Interviewer: The target is a DUF458 domain-containing protein from Bacillota.

Target sequence: MNFNDVTNEIINFVSKYPNSRYKLAIGSDSQVKVGYTVYISAIIIHRIGKGAKGFVTKKIVPREINNLREKIFIEASMTHKIASMFTLDFFEDVMDIIIPNIKKGADFKYEIHVDIGNNGETRKYIKEVAGYFAGLGFETKIKPEAYAASSYANKYTK

Starting binder: EEEEEEEEEEIEKFAKKIKKKIEKVLPDVKDGELKKLVDKIIKDLLDAVSSSGLKLFGQPFQKVFEEIKEFFKKNQ

Backbone model:
């Protein structure tokens, strides 16, 4: 499934119930294995209170990326690359659905999810990663509000 | 340089299309009020591209959508 198929599926998902509130979330996660590292990136379109549809891509790096900073910033880099593929054309298509239905409650939110928890090992990188995406103009969420990376990516890294 | 001009043109086309979509839903809105919104959308998108130093689209979408929502509240 190429990226145009992903955006078309997202538009179709939103079009079915155009008065609903939607959230588009993008995130990545990883697991170090013996001899390689698995990276999963996820795009999730969530119809608030109703359901969600997810899309995943997998990348295998043929080395163990054990440096925590490097691992986290590669995750962020993959998330950024995917986020940048959502062009003005995509957001125009979203606006075609949302603008006529704003008075009926339609809403659309766009978020970056960073799989950095508030634990001791990853806590110090929260500011750096959040600053990276904030400098690019994205709104970011961290754990526990950041679920795209953990809910889908963990499924495929195990 | 040439890529910046293409991005400016694309941003302006996007804003014009948003204008037309709003006109369909709010046909009685004053042209002056709608022009202010369109100019703000263009400015905010151009600022996002300029300040990042990167060719990125979509990242300020949430801000633009909030501006449109506020316009609808003001001009019901």
């Amino acid at each position: 499934m190429n990226f145009n198929d992903v955006t078309n599926e997202i538009i179709n998902f939103v079009s079915k119930y155009p008065n609903s509130r939607y959230k588009l979330a993008i995130g990545s996660d990883s697991q170090v294995k013996v001899g390689y590292t698995v990276y999963i990136s996820a795009i999730i379109i969530h119809r608030i209170g109703k359901g969600a549809k997810g899309f995943v891509t997998k990348k295998i790096v043929p080395r163990e990326i054990n440096n925590l900073r490097e691992k986290i910033f590669i995750e962020a880099s993959m998330t950024h690359k995917i986020a940048s593929m959502f062009t003005l054309d995509f957001f125009e298509d979203v606006m075609d659905i949302i603008i006529p239905n704003i008075k009926k409650g339609a809403d659309f939110k766009y978020e970056i999810h960073v799989d950095i928890g508030n634990n001791g090992e990853t806590r110090k990188y929260i500011k750096e990663v959040a600053g990276y995406f904030a400098g690019l103009g994205f709104e970011t969420k961290i754990k526990p509000e950041a679920y795209a990376a953990s809910s889908y990516a963990n499924k495929y890294t195990k | 340089e040439e890529e910046e001009e293409e991005e400016e043109e694309e941003i302006e086309k996007f804003a014009k299309k948003i204008k037309k979509k709003i006109e369909k839903v709010l046909p009685d809105v004053k042209d002056g009020e709608l022009k202010k919104l369109v100019d703000k959308i263009i400015k905010d998108l151009l600022d996002a591209v300029s300040s990042s130093g990167l060719k990125l689209f979509g990242q300020p979408f949430q801000k633009v959508f909030e501006e449109i929502k506020e316009f609808f509240k003001k001009n019901q």

Designer: Every structure and binding effect we discuss is computed, not measured.

Interviewer: The first step is I18Y/F65V/Q76F. The binder's Ile18 rests on the target's Met95 and Ile99, its Phe65 on Met95, and its Gln76 grazes Lys103. How does recognition change?

Designer: Predicted recognition worsens sharply. Tyr18 hydrogen-bonds to the target's Glu92 and Asp96, Val65 adds Ile98, and Phe76 meets Lys103. But the binder's Phe14 and Lys21 lose packing, so the bulky tyrosine may crowd its helix.

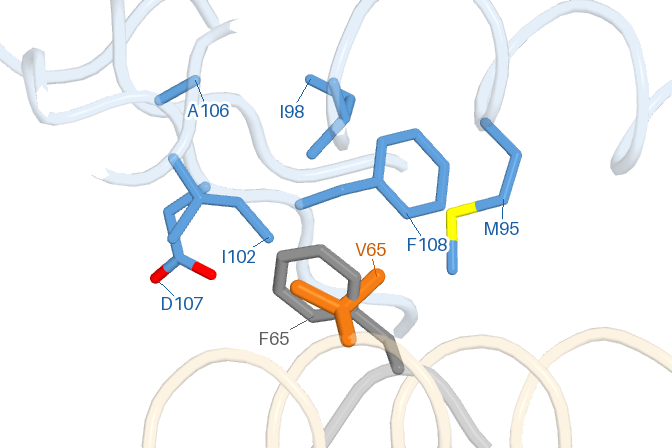
F65V near the target's Met95 and Ile98, with the old side chain gray, the new one orange and target residues blue. Only one of the repeated predictions is pictured each time, with dashes for its possible hydrogen bonds; the description keeps to bonds found in a majority of the models.

Interviewer: In E10D/L56V/F61S, Glu10 starts against the target's Leu88, Leu56 against His80, Ser84 and Leu136, and Phe61 against Phe91. Is binding more favourable thermodynamically?

Designer: It is essentially unaffected in the prediction. Asp10 and Val56 hardly reach the target, while Ser61 still meets Phe91. Those larger side chains seem dispensable here.

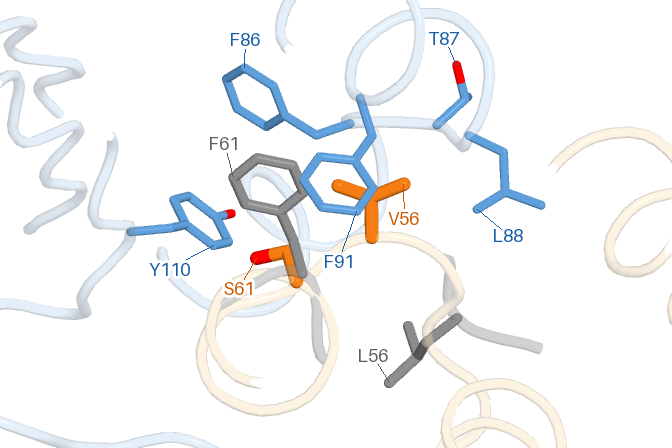
L56V/F61S near the target's Leu88 and Phe91, with the old binder laid onto the new pose.

Interviewer: Consider K17V/F61A/F72G. Lys17 salt-bridges to the target's Glu92, Phe61 touches Phe91, and Phe72 covers Ile99 and Ile102. An upgrade?

Designer: No, a predicted downgrade. Ala61 keeps Phe91, but Val17 loses the salt bridge and Gly72 leaves both isoleucines. Glycine also destabilises helices, which may contribute.

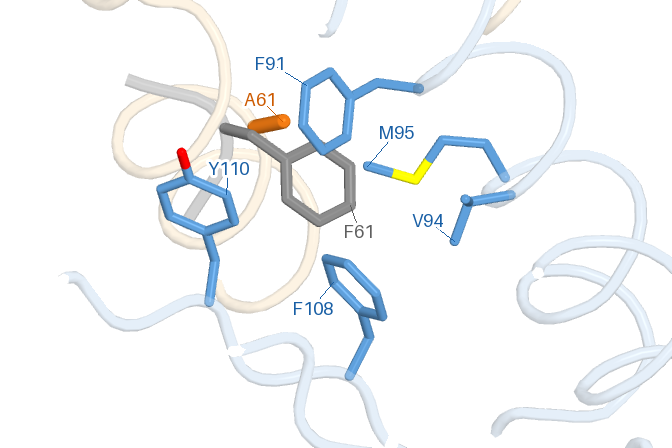
F61A near the target's Phe91, Val94 and Met95.

Interviewer: With E10R/F14Y/F61E, Glu10 initially touches the target's Leu88, Phe14 spans Leu88, Phe91 and Glu92, and Phe61 meets Phe91. Should we avoid it?

Designer: Not necessarily; it's predicted to be neutral. Arg10 only brushes Leu88, but Tyr14 and Glu61 keep those partners, probably preserving enough packing.

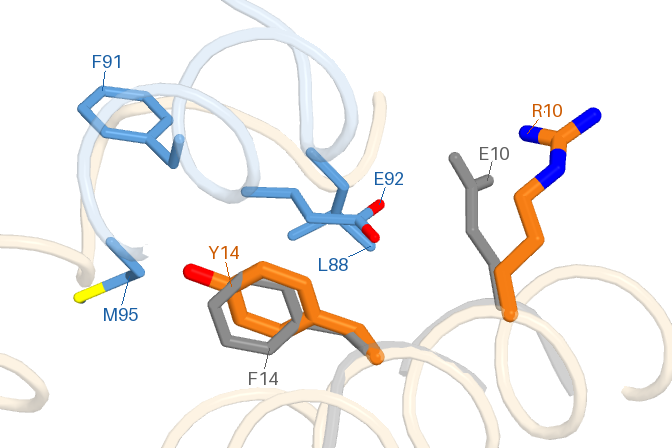
F14Y/E10R beside the target's Leu88, Phe91 and Glu92.

Interviewer: Take K21R/Q59L/F65I. Lys21 pairs with the target's Glu92 and Asp96 and lies on Met95 and Ile99. Gln59 touches Phe138, and Phe65 touches Met95. Gain or loss?

Designer: Seemingly a wash, as modelled. Arg21 retains only Asp96 and Ile99, and Leu59 has no lasting contact. Ile65 adds the target's Phe108, perhaps compensating.

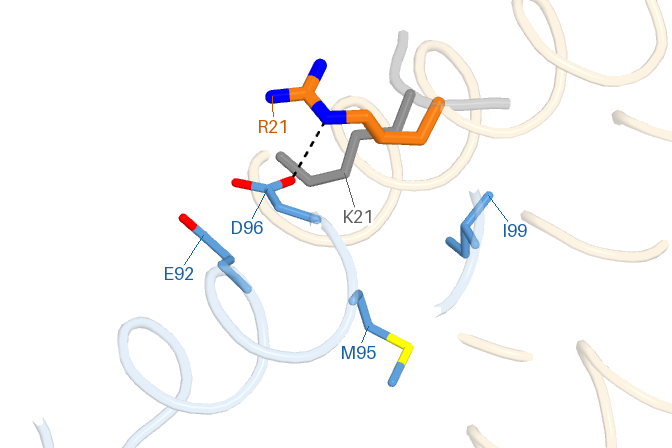
K21R near the target's Glu92, Asp96 and Ile99.

Interviewer: In F61Y/I68D/Q76Y, Phe61 begins on the target's Phe91, Ile68 on Met95 and Ile99, and Gln76 just beside Lys103. Keep or drop?

Designer: Drop it; predicted binding suffers. The binder docks differently, with Tyr61 on the target's Lys81 and Met85, Tyr76 skimming Ala52, and Asp68 disengaged. A charge facing the greasy Met95 and Ile99 plausibly disfavours the original pose.

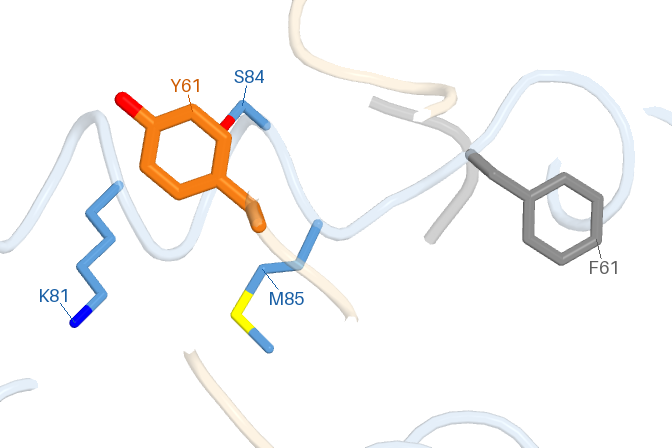
F61Y near the target's Lys81 and Met85, with the old binder laid onto the new pose.

Interviewer: F65V/I68R/F72A edits residues that together cover the target's Met95, Ile99 and Ile102. What happens to recognition?

Designer: It is predicted to worsen greatly, and no reliable binding arrangement emerges. Shrinking two hydrophobic side chains and charging the one between probably dismantles this helix's binding face.

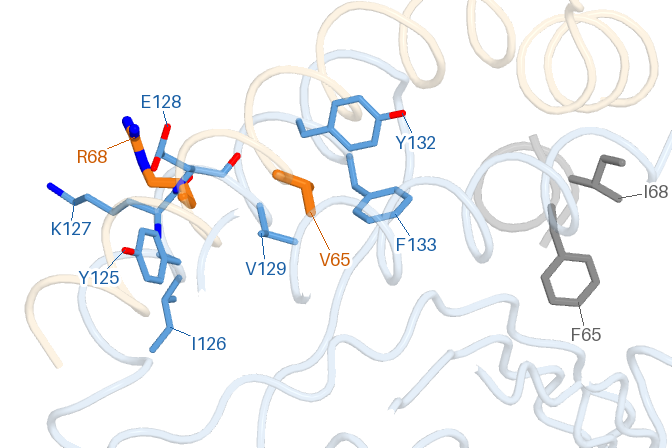
I68R/F65V laid onto the earlier design's pose, with target residues including Tyr125, Val129 and Tyr132.

Interviewer: For F14Y/I22L/Q59K, Phe14 sits on the target's Leu88, Phe91 and Glu92, Ile22 on Ile99, and Gln59 on Phe138. Does binding become more or less favourable?

Designer: Computed favourability goes down. Tyr14 shifts to Glu92 and Met95, Leu22 scarcely reaches Ile99, and Lys59 meets Gly137. The binder's Val25 also loses Ile99. Since F14Y appeared in a neutral step, I suspect the other edits or the combination.

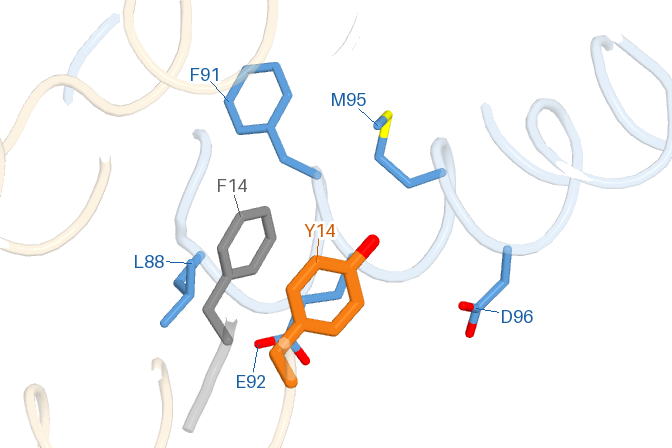
F14Y near the target's Phe91, Glu92 and Met95.

Interviewer: Now K55R/F57Y/F65L. Lys55 has no stable partner, Phe57 touches the target's Leu88, and Phe65 touches Met95. Is it an upgrade?

Designer: Yes, a predicted upgrade, so this replaces the start as the running best. Arg55 grazes the target's Ser84, Tyr57 spreads across Thr87, Leu88 and Phe91, and Leu65 reaches Met95 and Phe108. Broader packing probably helps, though no edit is isolated.

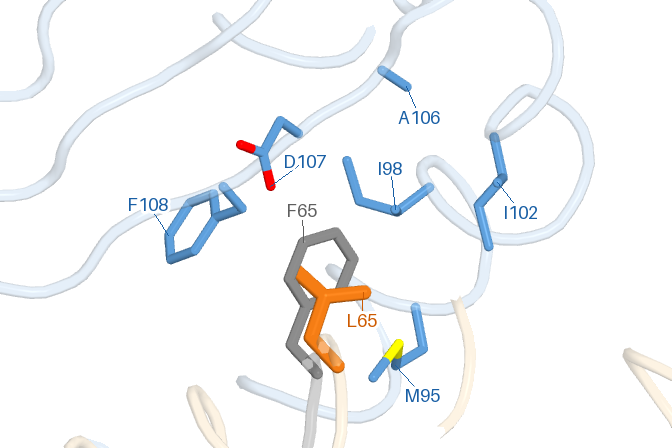
F65L near the target's Met95 and Phe108.

Interviewer: On that design comes K17H/L56N/Q59P. Lys17 pairs with the target's Glu92, and Leu56 touches His80, Ser84 and Phe138. Gln59 lies along Gly137, Phe138 and Glu139, hydrogen-bonding to the latter's backbone. Should we avoid it?

Designer: No, it boosts predicted binding and becomes the running best, carrying all these edits forward. His17 hydrogen-bonds to the target's Asp96, Asn56 does so to His80, and Pro59 rests on Gly137 and Phe138. The new bonds may outweigh the lost ones, and proline may stiffen the start of its helix.

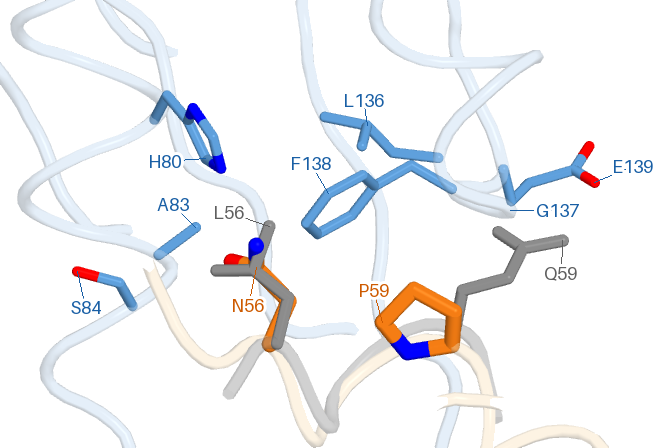
L56N/Q59P near the target's His80, Ser84, Gly137 and Phe138.

Interviewer: In I11V/P59K/F72Y, Ile11 brushes the target's Leu88, Pro59 touches Gly137 and Phe138, and Phe72 covers Ile99, Ile102 and Lys103. Gain or loss?

Designer: Seemingly a loss in the prediction. Val11 changes little, Lys59 adds the target's Glu139, and Tyr72 trades packing on Ile99 for a bond to its backbone. The binder's Asn56 loses its bond to His80, possibly because removing proline loosens that region.

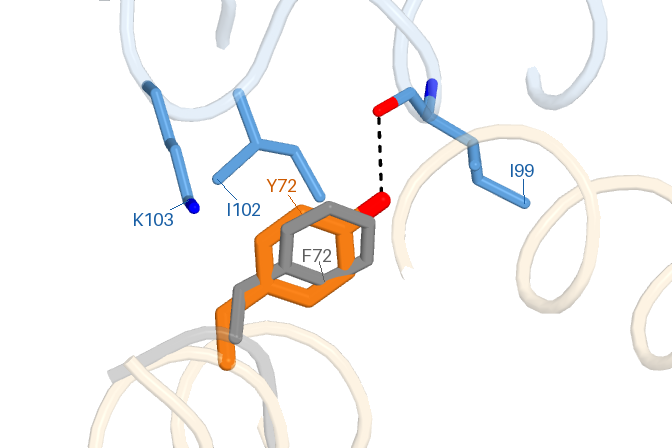
F72Y beside the target's Ile99, Ile102 and Lys103.

Interviewer: With E9K/I18V/E23K, neither glutamate consistently touches the target, while Ile18 sits on its Met95 and Ile99. Keep or drop?

Designer: Either way; predicted binding hardly shifts, so the running best stays. Both lysines remain off the interface, and Val18 keeps both partners, suggesting that a smaller branched side chain suffices.

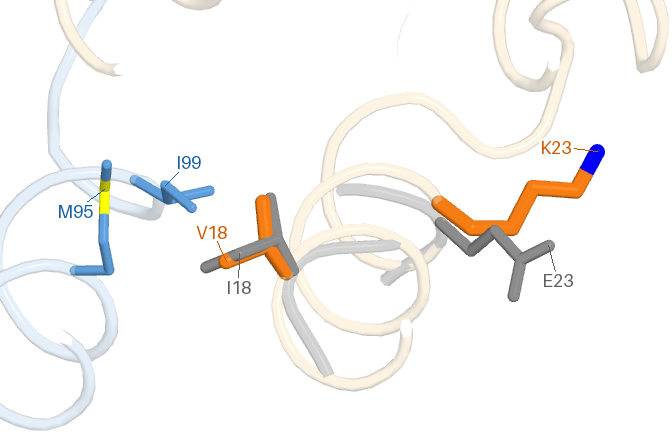
I18V/E23K with the target's Met95 and Ile99.

Interviewer: Consider E10M/L45R/N56D. Glu10 touches the target's Leu88 near the like-charged Asp89, and Leu45 skims Leu88. Asn56 bonds to His80 and touches Ser84 and Phe138. How does recognition fare?

Designer: It worsens in the model. Met10 keeps Leu88, Arg45 still skims it, and Asp56 retains the His80 bond but loses Ser84. These contacts leave the drop largely unexplained; the new charges may be costly to bury.

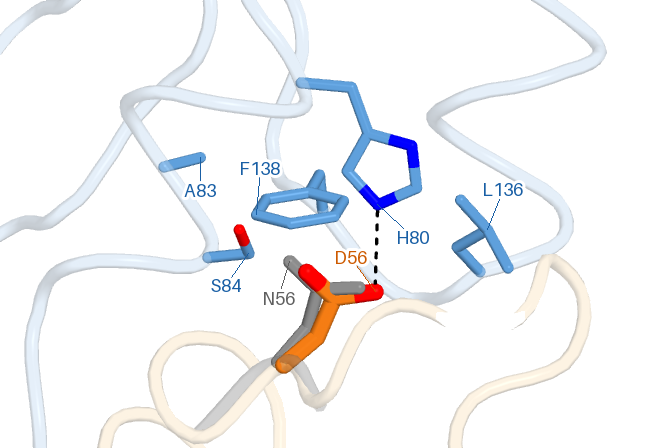
N56D near the target's His80, Ser84 and Phe138.

Interviewer: In V25I/N56H/F72V, Val25 touches the target's Ile99 and Pro100, Asn56 bonds to His80, and Phe72 covers Ile99, Ile102 and Lys103. Does favourability change?

Designer: It is predicted to stay about level. Ile25 adds a backbone hydrogen bond with the target's Lys103, and His56 keeps the His80 bond while adding Ala83. Val72 gives up Ile99, so gains and losses may cancel.

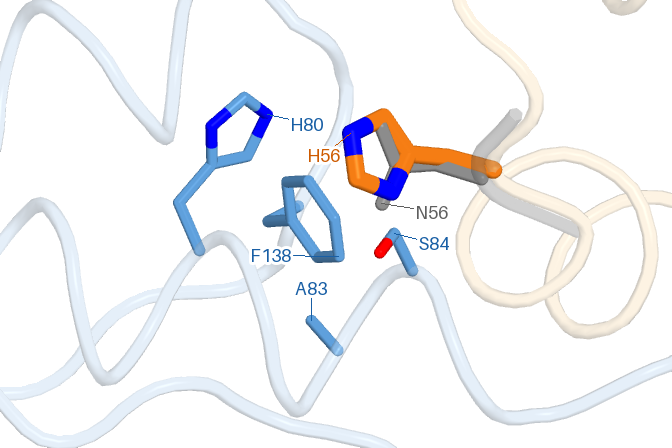
N56H near the target's His80, Ala83 and Ser84.

Interviewer: For E10D/L45M/L54I, Glu10 rests on the target's Leu88, Leu45 grazes it, and Leu54 touches His80 and Ser84. An upgrade?

Designer: No, a sideways move by prediction. Asp10 and Met45 just brush Leu88, and Ile54 keeps only His80. These contacts appear peripheral.

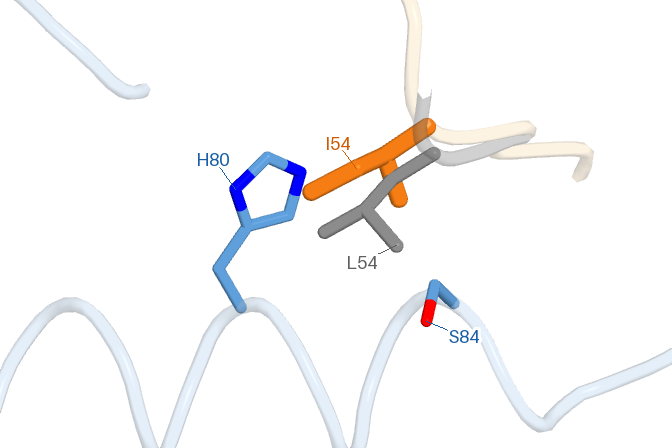
L54I beside the target's His80 and Ser84.

Interviewer: In I11A/Y57H/I68F, Ile11 skims the target's Leu88, Tyr57 spans Thr87, Leu88 and Phe91, and Ile68 covers Met95 and Ile99. Should we avoid it?

Designer: Not necessarily; the predicted effect is neutral. Ala11 loses contact, His57 keeps tyrosine's partners, and Phe68 adds the target's Ile102, though the binder's Lys21 loses its salt bridge to Asp96. Retaining a ring at 57 and a hydrophobe at 68 probably preserves the fit.

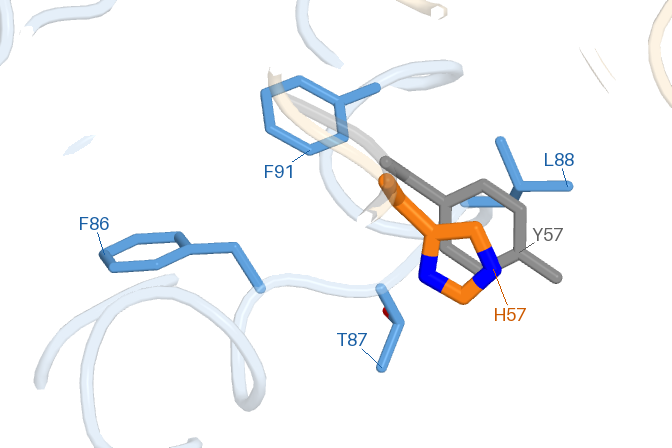
Y57H near the target's Thr87, Leu88 and Phe91.

Interviewer: Which design is best overall?

Designer: The one carrying K17H/K55R/L56N/F57Y/Q59P/F65L. It is predicted to bind better than the start, with a confidently modelled interface.

Final binder: EEEEEEEEEEIEKFAKHIKKKIEKVLPDVKDGELKKLVDKIIKDLLDAVSSSGLRNYGPPFQKVLEEIKEFFKKNQ

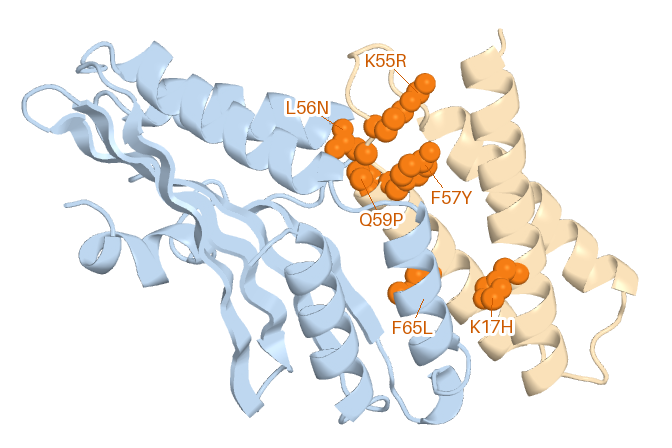
The whole final complex, with the target pale blue, the binder pale orange and side chains that differ from the start as orange spheres.

Interviewer: What does this target want from a binder?

Designer: The predictions favour hydrophobic cover over the target's Met95, Ile99 and Ile102, supplied by the binder's Ile18, Ile22, Val25, Leu65, Ile68 and Phe72. Valine at 18 or 72 and phenylalanine at 68 appear tolerated. They also favour rings at binder positions 14 and 57 over the target's Leu88, and proline at 59 against its Gly137 and Phe138.

Around that core, the preferred design has the binder's Asn56 bonding to the target's His80, His17 and Lys21 engaging its Asp96, and Glu66 and Lys69 pairing with its Lys109 and Asp107, respectively.

Because edits come in groups, individual blame is uncertain. Still, the predictions argue against a charge at binder position 68, glycine or alanine at 72, valine at 65, tyrosine at 18 and lysine at 59. Above all, they favour keeping the hydrophobic face intact, even over adding hydrogen bonds.